The target was 7,8-dihydroneopterin aldolase from Paludibaculum.

Target sequence: MDKILLRGVHLTVHLGVPPEERSIPQEIVLDLDVEFDTRPAGLSDDFKLTVDYAAMHTVVRRVATERHYSLVECMAERIAAALLAEFPIESARVLLMKPAALRGRKVDYPAVEILRRRDG

Starting minibinder: QPLTPPEQRREASVSQYLEGLAELPDREGAARLAEKRARRFLRPAIADRKMREFLRAYDAYHRQ

All structures and binding outcomes here came from a model's predictions, and none was measured in the lab.

The first mutant combined Arg9Lys, Leu21Phe and Arg37Glu, and its predicted effect was strongly negative. In the starting binder, Arg9 formed a salt bridge with target Glu86, Leu21 lay against target Leu49, and Arg37 rested on target Phe36. The model could not place the mutant reliably, so the loss could not be traced to any one site.

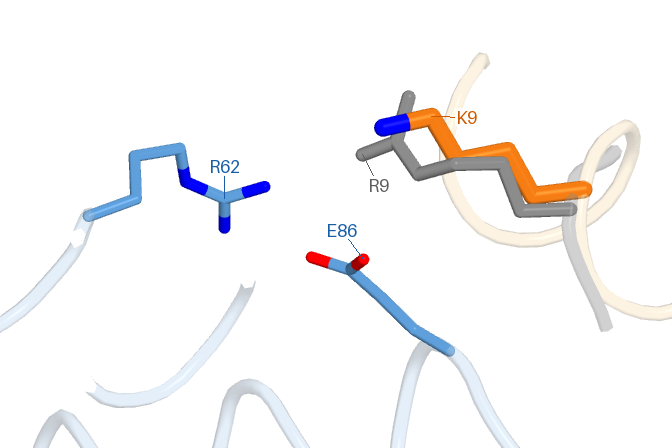
Arg9Lys laid onto the earlier pose near target Arg62 and Glu86, with the old side chain gray, the new one orange and target residues blue. Each close-up shows one of several predicted models, with close polar atoms joined by dashes; the discussion ignores those that don't recur across predictions.

With Arg10Val, Ser13Asn and Leu24Met, the design was expected to be a weaker binder. Arg10 had stretched along target residues Ala85 to Pro88 and hydrogen-bonded to the backbone there. The shorter valine kept only its packing on Glu86 and Phe87, a plausible source of the loss. Asn13 touched target Pro88 as serine had, but binder Val14 lost that contact, and Met24 found no steady partner.

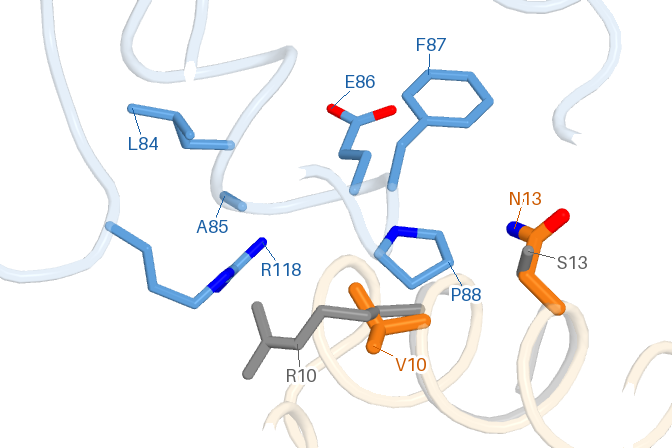
Arg10Val and Ser13Asn beside target Ala85, Glu86, Phe87 and Pro88.

Gln16Arg alone left predicted binding about the same. This residue in the binder's first helix lay against target Lys48 before and after, while binder Arg9 lost its packing on target Glu86. The starting design remained the current lead.

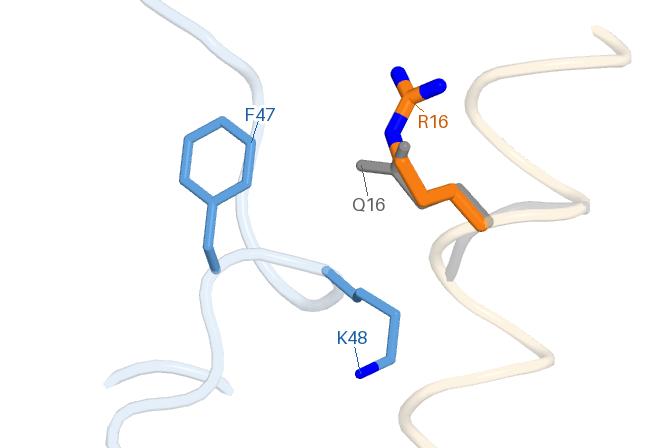
Gln16Arg with target Phe47 and Lys48.

Ser13Asn, Gln16Arg and Leu24Arg together had a positive predicted effect, and this mutant became the current lead. Asn13 added a hydrogen bond to the backbone of target Glu86, Arg16 made one to the backbone of target Thr50, and Arg24 settled against target Ser44, which leucine had only grazed. Longer polar side chains reaching exposed backbone may have helped, though neither bond had appeared in the earlier mutants with Asn13 or Arg16. Binder Arg10 lost contact with target Pro88, as did binder Glu19 with target Lys48.

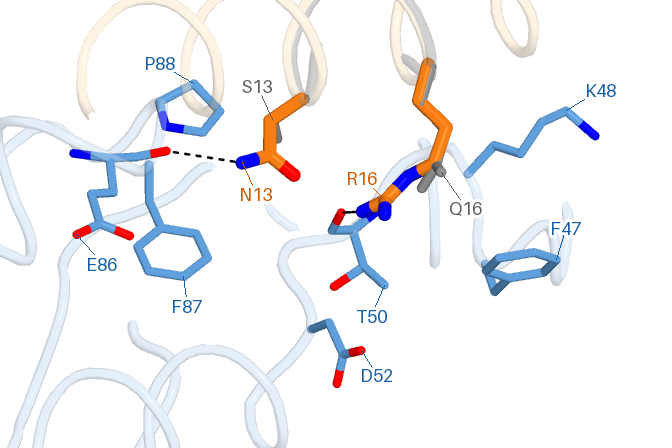
Gln16Arg and Ser13Asn among target Lys48, Thr50, Glu86 and Pro88.

A mutant carrying Pro6Thr, Glu7Tyr and Arg40Lys was far less likely to bind, by the model, and had no dependable placement. Binder Pro6 had sat on target Ala85, with Glu7 at the fringe. Arg40, in the binder's second helix, had formed salt bridges with target Glu90 and Asp119. Lysine kept the charge but may have been unable to span both acids as arginine's broad guanidinium group did.

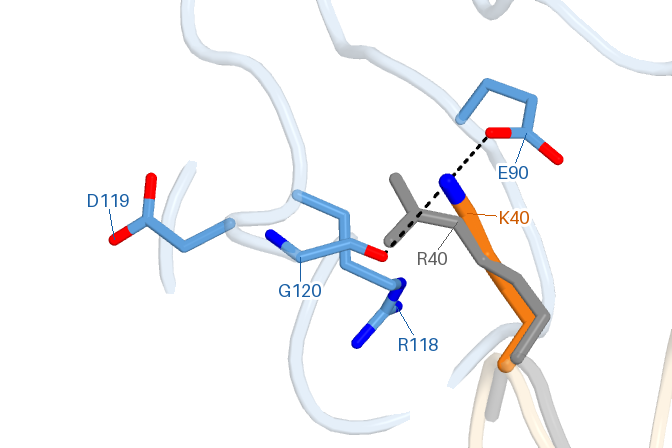
Arg40Lys near target Glu90, Arg118 and Asp119.

For Arg24Phe, Arg40Tyr and Phe41Met, the predicted effect was strongly negative, with no reliable bound structure. The mutations replaced the arginine touching target Ser44, removed the charge facing target Glu90 and Asp119, and exchanged the ring lying on target Pro88, Ile89 and Arg118 for a flexible chain. Any of these could have contributed.

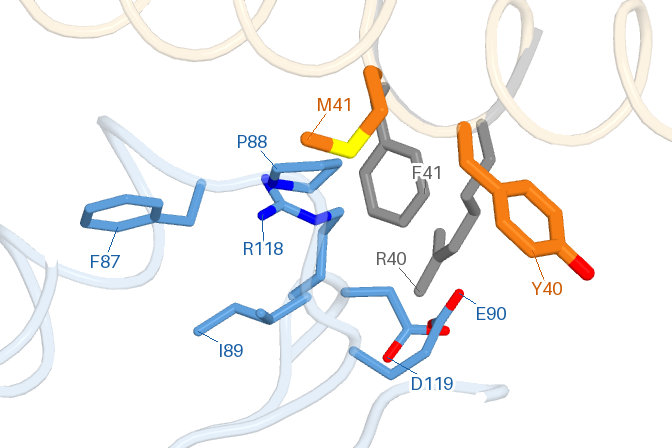
Arg40Tyr and Phe41Met laid onto the earlier pose near target Pro88, Ile89, Glu90, Arg118 and Asp119.

Arg24Met made no appreciable difference to predicted binding and was not kept. This binder loop position lost its contact with target Ser44, while binder Glu19 regained target Lys48. The Ser44 contact therefore seemed dispensable.

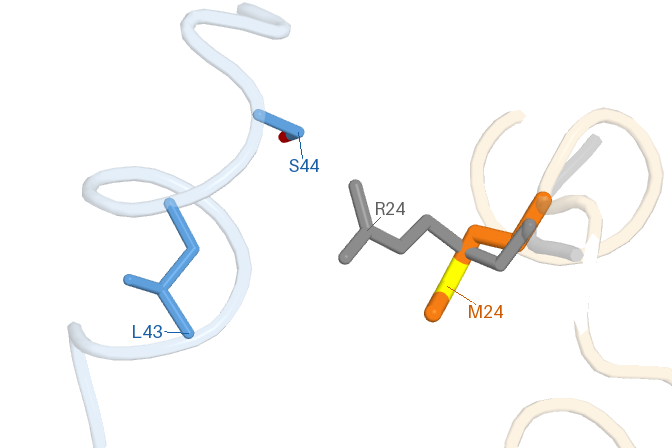
Arg24Met near target Leu43 and Ser44.

Combining Arg16Leu, Arg40Lys and Phe41Tyr gave what was expected to be a much weaker binder, which the model could not dock with confidence. Leucine had no side-chain donor for the backbone of target Thr50, lysine altered the group pairing with target Glu90 and Asp119, and tyrosine added a hydroxyl to the ring against target Pro88 and Ile89. Their separate effects remained unknown.

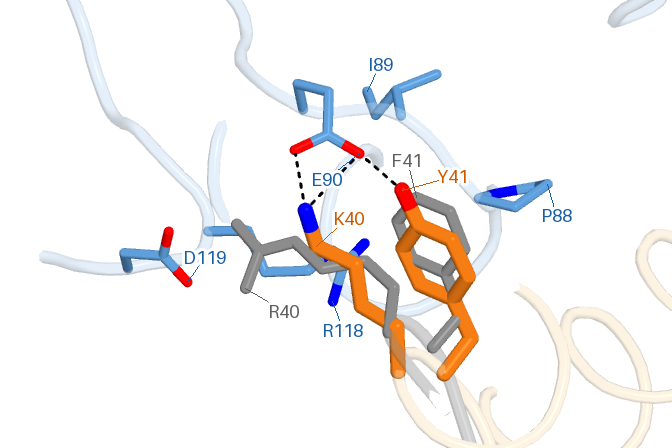
Phe41Tyr and Arg40Lys with target Pro88, Ile89, Glu90, Arg118 and Asp119.

Pro6Phe, on its own, made the design far less likely to bind, by the model, and left its position on the target uncertain. Proline had fitted against Ala85 in a target helix. Its compact ring may have suited that spot, or its rigid backbone may have helped start the binder's first helix; phenylalanine offered neither property.

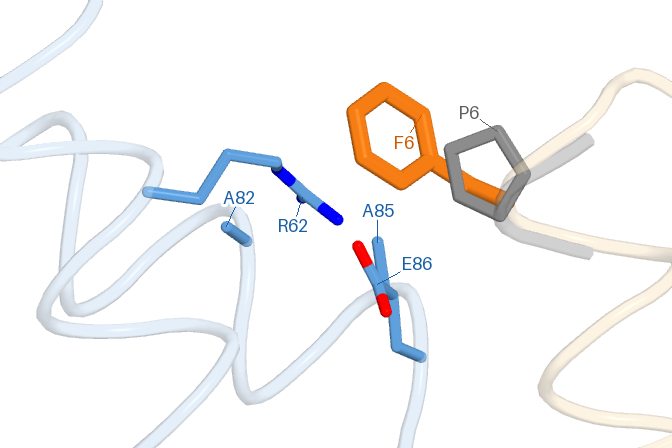
Pro6Phe near target Arg62, Ala82, Ala85 and Glu86.

The predicted effect of Glu7Leu, Arg16Ser and Arg40Tyr was strongly negative, and no trustworthy complex emerged. Binder Glu7 had only brushed target Ala85, so the other mutations were likelier causes. Serine was probably too short to reach target Thr50, and tyrosine could not form salt bridges with target Glu90 and Asp119.

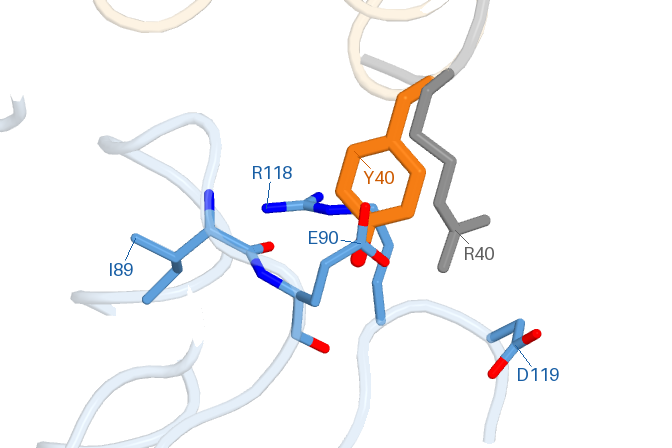
Arg40Tyr laid onto the earlier pose near target Ile89, Glu90, Arg118 and Asp119.

Glu19Arg, Leu33Ala and Arg40Asn produced a design expected to bind much more weakly, with no settled placement. Binder Glu19 and Leu33 had made only glancing contact with target Lys48 and Pro40, respectively. The short, neutral Asn40 gave up the charge pairing with target Glu90 and Asp119, although a positive charge near Lys48 or looser packing within the binder could also have hurt.

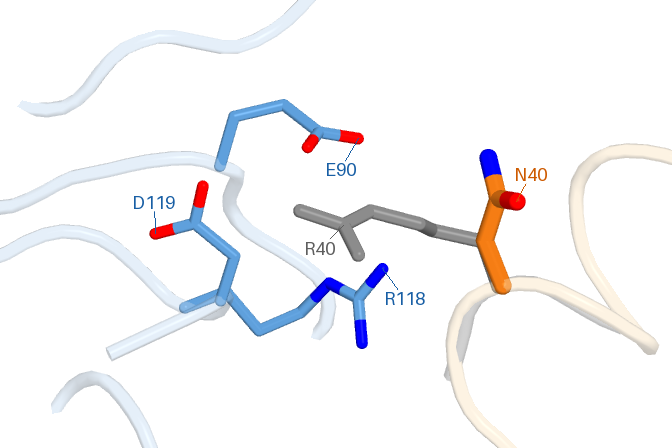
Arg40Asn near target Glu90, Arg118 and Asp119.

Glu11Ala, Glu19Gln and Ile46Glu made the design more likely to bind, by the model, and all were carried into the current lead. Gln19 lay against target Lys48, which glutamate had barely reached, while binder Arg24 slipped off target Ser44. Binder positions 11 and 46 had no steady target contact before or after, so the contacts explained little of the gain.

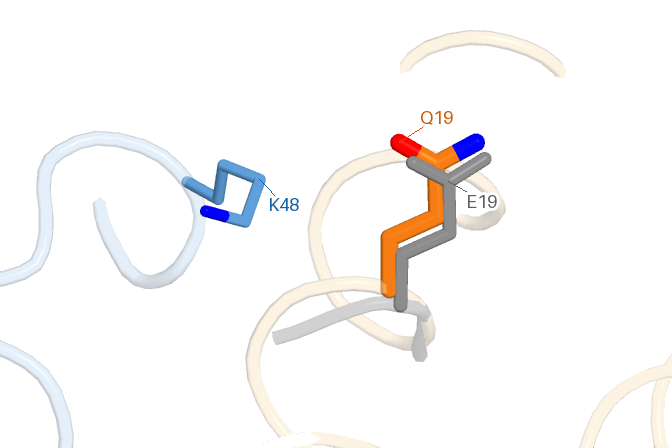
Glu19Gln beside target Lys48.

Arg37Met had a large positive predicted effect and joined the current lead. Arginine at this position in the binder's second helix had touched target Phe36, whereas methionine lay against both Phe36 and Pro88. A flexible, uncharged side chain probably suited the space between those nonpolar rings better than a charged one. Binder Arg24 also returned to target Ser44.

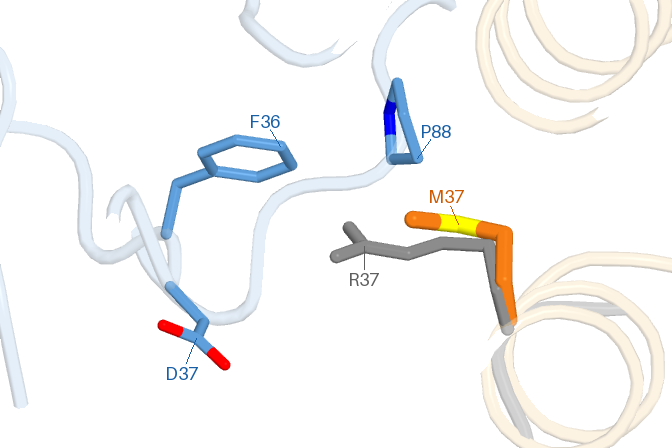
Arg37Met with target Phe36, Asp37 and Pro88.

The mutant with Glu7Arg, Leu21Val and Glu23Asp was expected to be a much weaker binder. Val21 scarcely reached target Leu49, and Asp23 lost the salt bridge to target Lys48 while staying near the like charge of target Asp46. Both shorter side chains thus seemed to loosen the hold on this loop. Arg7 remained peripheral, binder Arg24 left target Ser44, and binder Leu33 gained a contact with target Pro40.

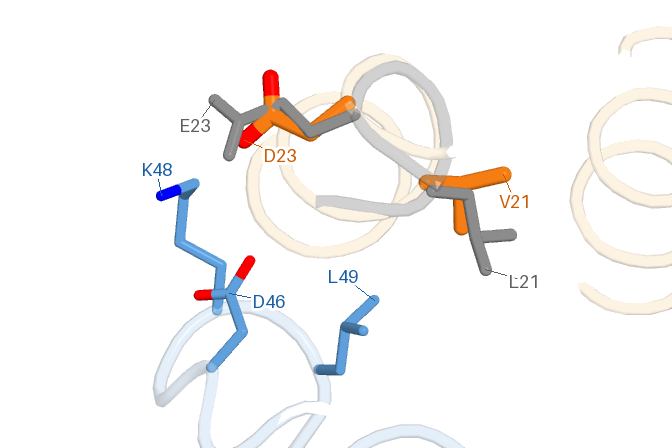
Glu23Asp and Leu21Val beside target Asp46, Lys48 and Leu49.

Pro6Tyr, Arg10Phe and Glu23Asp left the design far less likely to bind, by the model, and without a credible bound arrangement. An aromatic ring at binder position 6 had already been enough for such an outcome. Losing the arginine along target Ala85 to Pro88 and shortening the acid that paired with target Lys48 may have added to it.

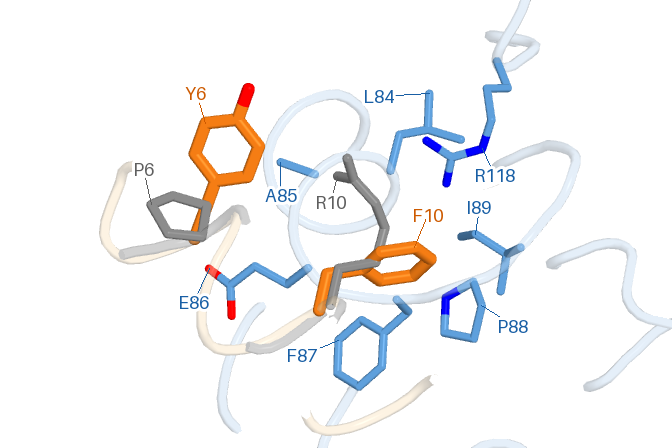
Arg10Phe and Pro6Tyr laid onto the earlier pose near target Ala85, Glu86, Phe87 and Pro88.

The predicted effect of Pro5Glu was roughly neutral, and the current lead stayed as it was. Unlike neighbouring Pro6, this binder position made no steady target contact with either side chain.

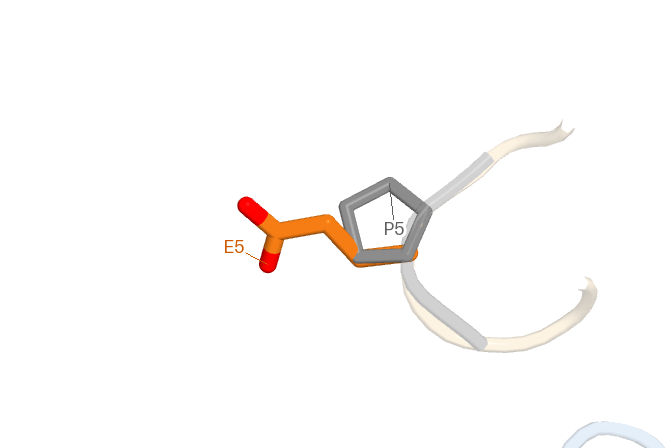
Pro5Glu, with no target residue close enough to be drawn.

With Arg10Val, Tyr17Ile and Arg40Tyr, the predicted effect was strongly negative. Val10 kept the backbone-to-backbone bond with target Glu86 but lost the hydrogen bond to Ala85. Ile17 still touched target Phe36 and Leu49. Tyr40 lay on target Glu90 and hydrogen-bonded to Asp119, probably a poor exchange for salt bridges. Elsewhere, binder Asn13 left target Phe87, and binder Arg16 gained a bond to the backbone of target Lys48.

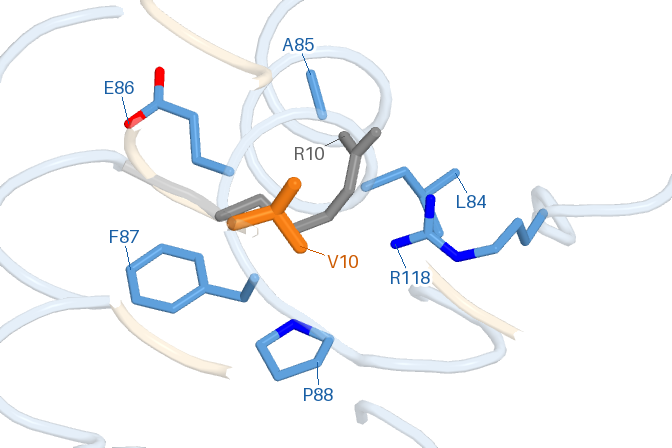
Arg10Val beside target Ala85, Glu86, Phe87, Pro88 and Arg118.

Arg9Asn, Asn13Leu and Gly20Glu were together expected to make a much weaker binder. Asn9 traded the salt bridge with target Glu86 for a hydrogen bond, and Leu13 kept its packing but lost the bond to the Glu86 backbone. Glu20 gained a salt bridge with target Lys48 but pressed against the like-charged Asp46. Binder Pro6 and Arg10 picked up contacts, while Arg16, Tyr17 and Gln19 lost their links to target Thr50, Phe36 and Lys48, respectively, suggesting that the added bulk had shifted the helix.

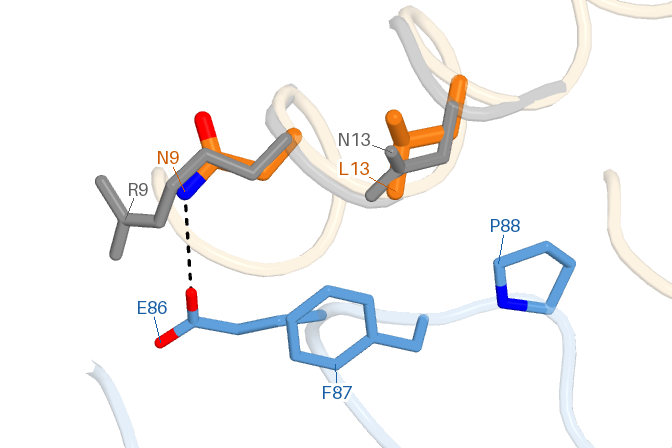
Asn13Leu and Arg9Asn beside target Glu86, Phe87 and Pro88.

The best design overall carried Glu11Ala, Ser13Asn, Gln16Arg, Glu19Gln, Leu24Arg, Arg37Met and Ile46Glu. It was expected to be a much stronger binder than the starting design, and its interface was modelled with confidence.

Final minibinder: QPLTPPEQRRAANVSRYLQGLAERPDREGAARLAEKMARRFLRPAEADRKMREFLRAYDAYHRQ

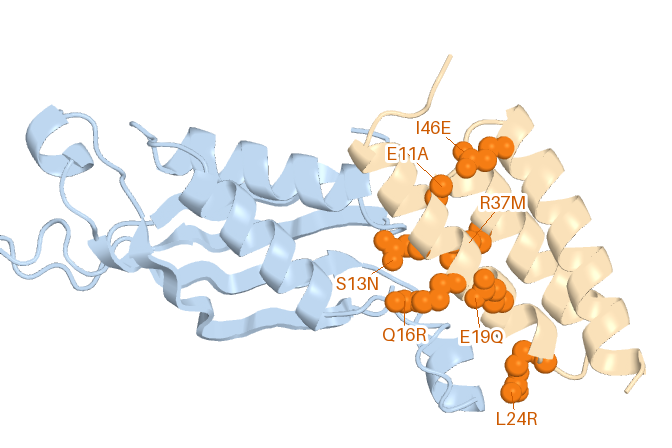
The final complex, with the target pale blue, the binder pale orange and the side chains that differ from the start as orange spheres.

The predictions favored a binder that covered the target's nonpolar Phe36, Leu49 and Pro88 and met the surrounding charges and backbone with polar side chains. The clearest evidence, from single mutations, supported methionine at binder position 37, against target Phe36 and Pro88, and proline over a bulky aromatic at position 6, against target Ala85. Binder Tyr17, Leu21 and Phe41 supplied further hydrophobic packing.

Support for the polar positions came mostly from combined mutations and was less certain. Every mutant that replaced binder Arg40, the partner of target Glu90 and Asp119, was predicted to be much weaker, even with lysine. The model also favored binder Arg9 for its salt bridge to target Glu86, Arg10 and Asn13 for the backbone of target Ala85 and Glu86, Arg16 for that of Thr50, and the full reach of Glu23 for target Lys48. Binder positions 5 and 24 tolerated the single mutations tried. By these predictions, the changes to avoid were large rings at binder position 6, loss of Arg40 or Arg10 and, more tentatively, shorter side chains at 21 and 23 or an acid in place of Gly20 beside target Asp46.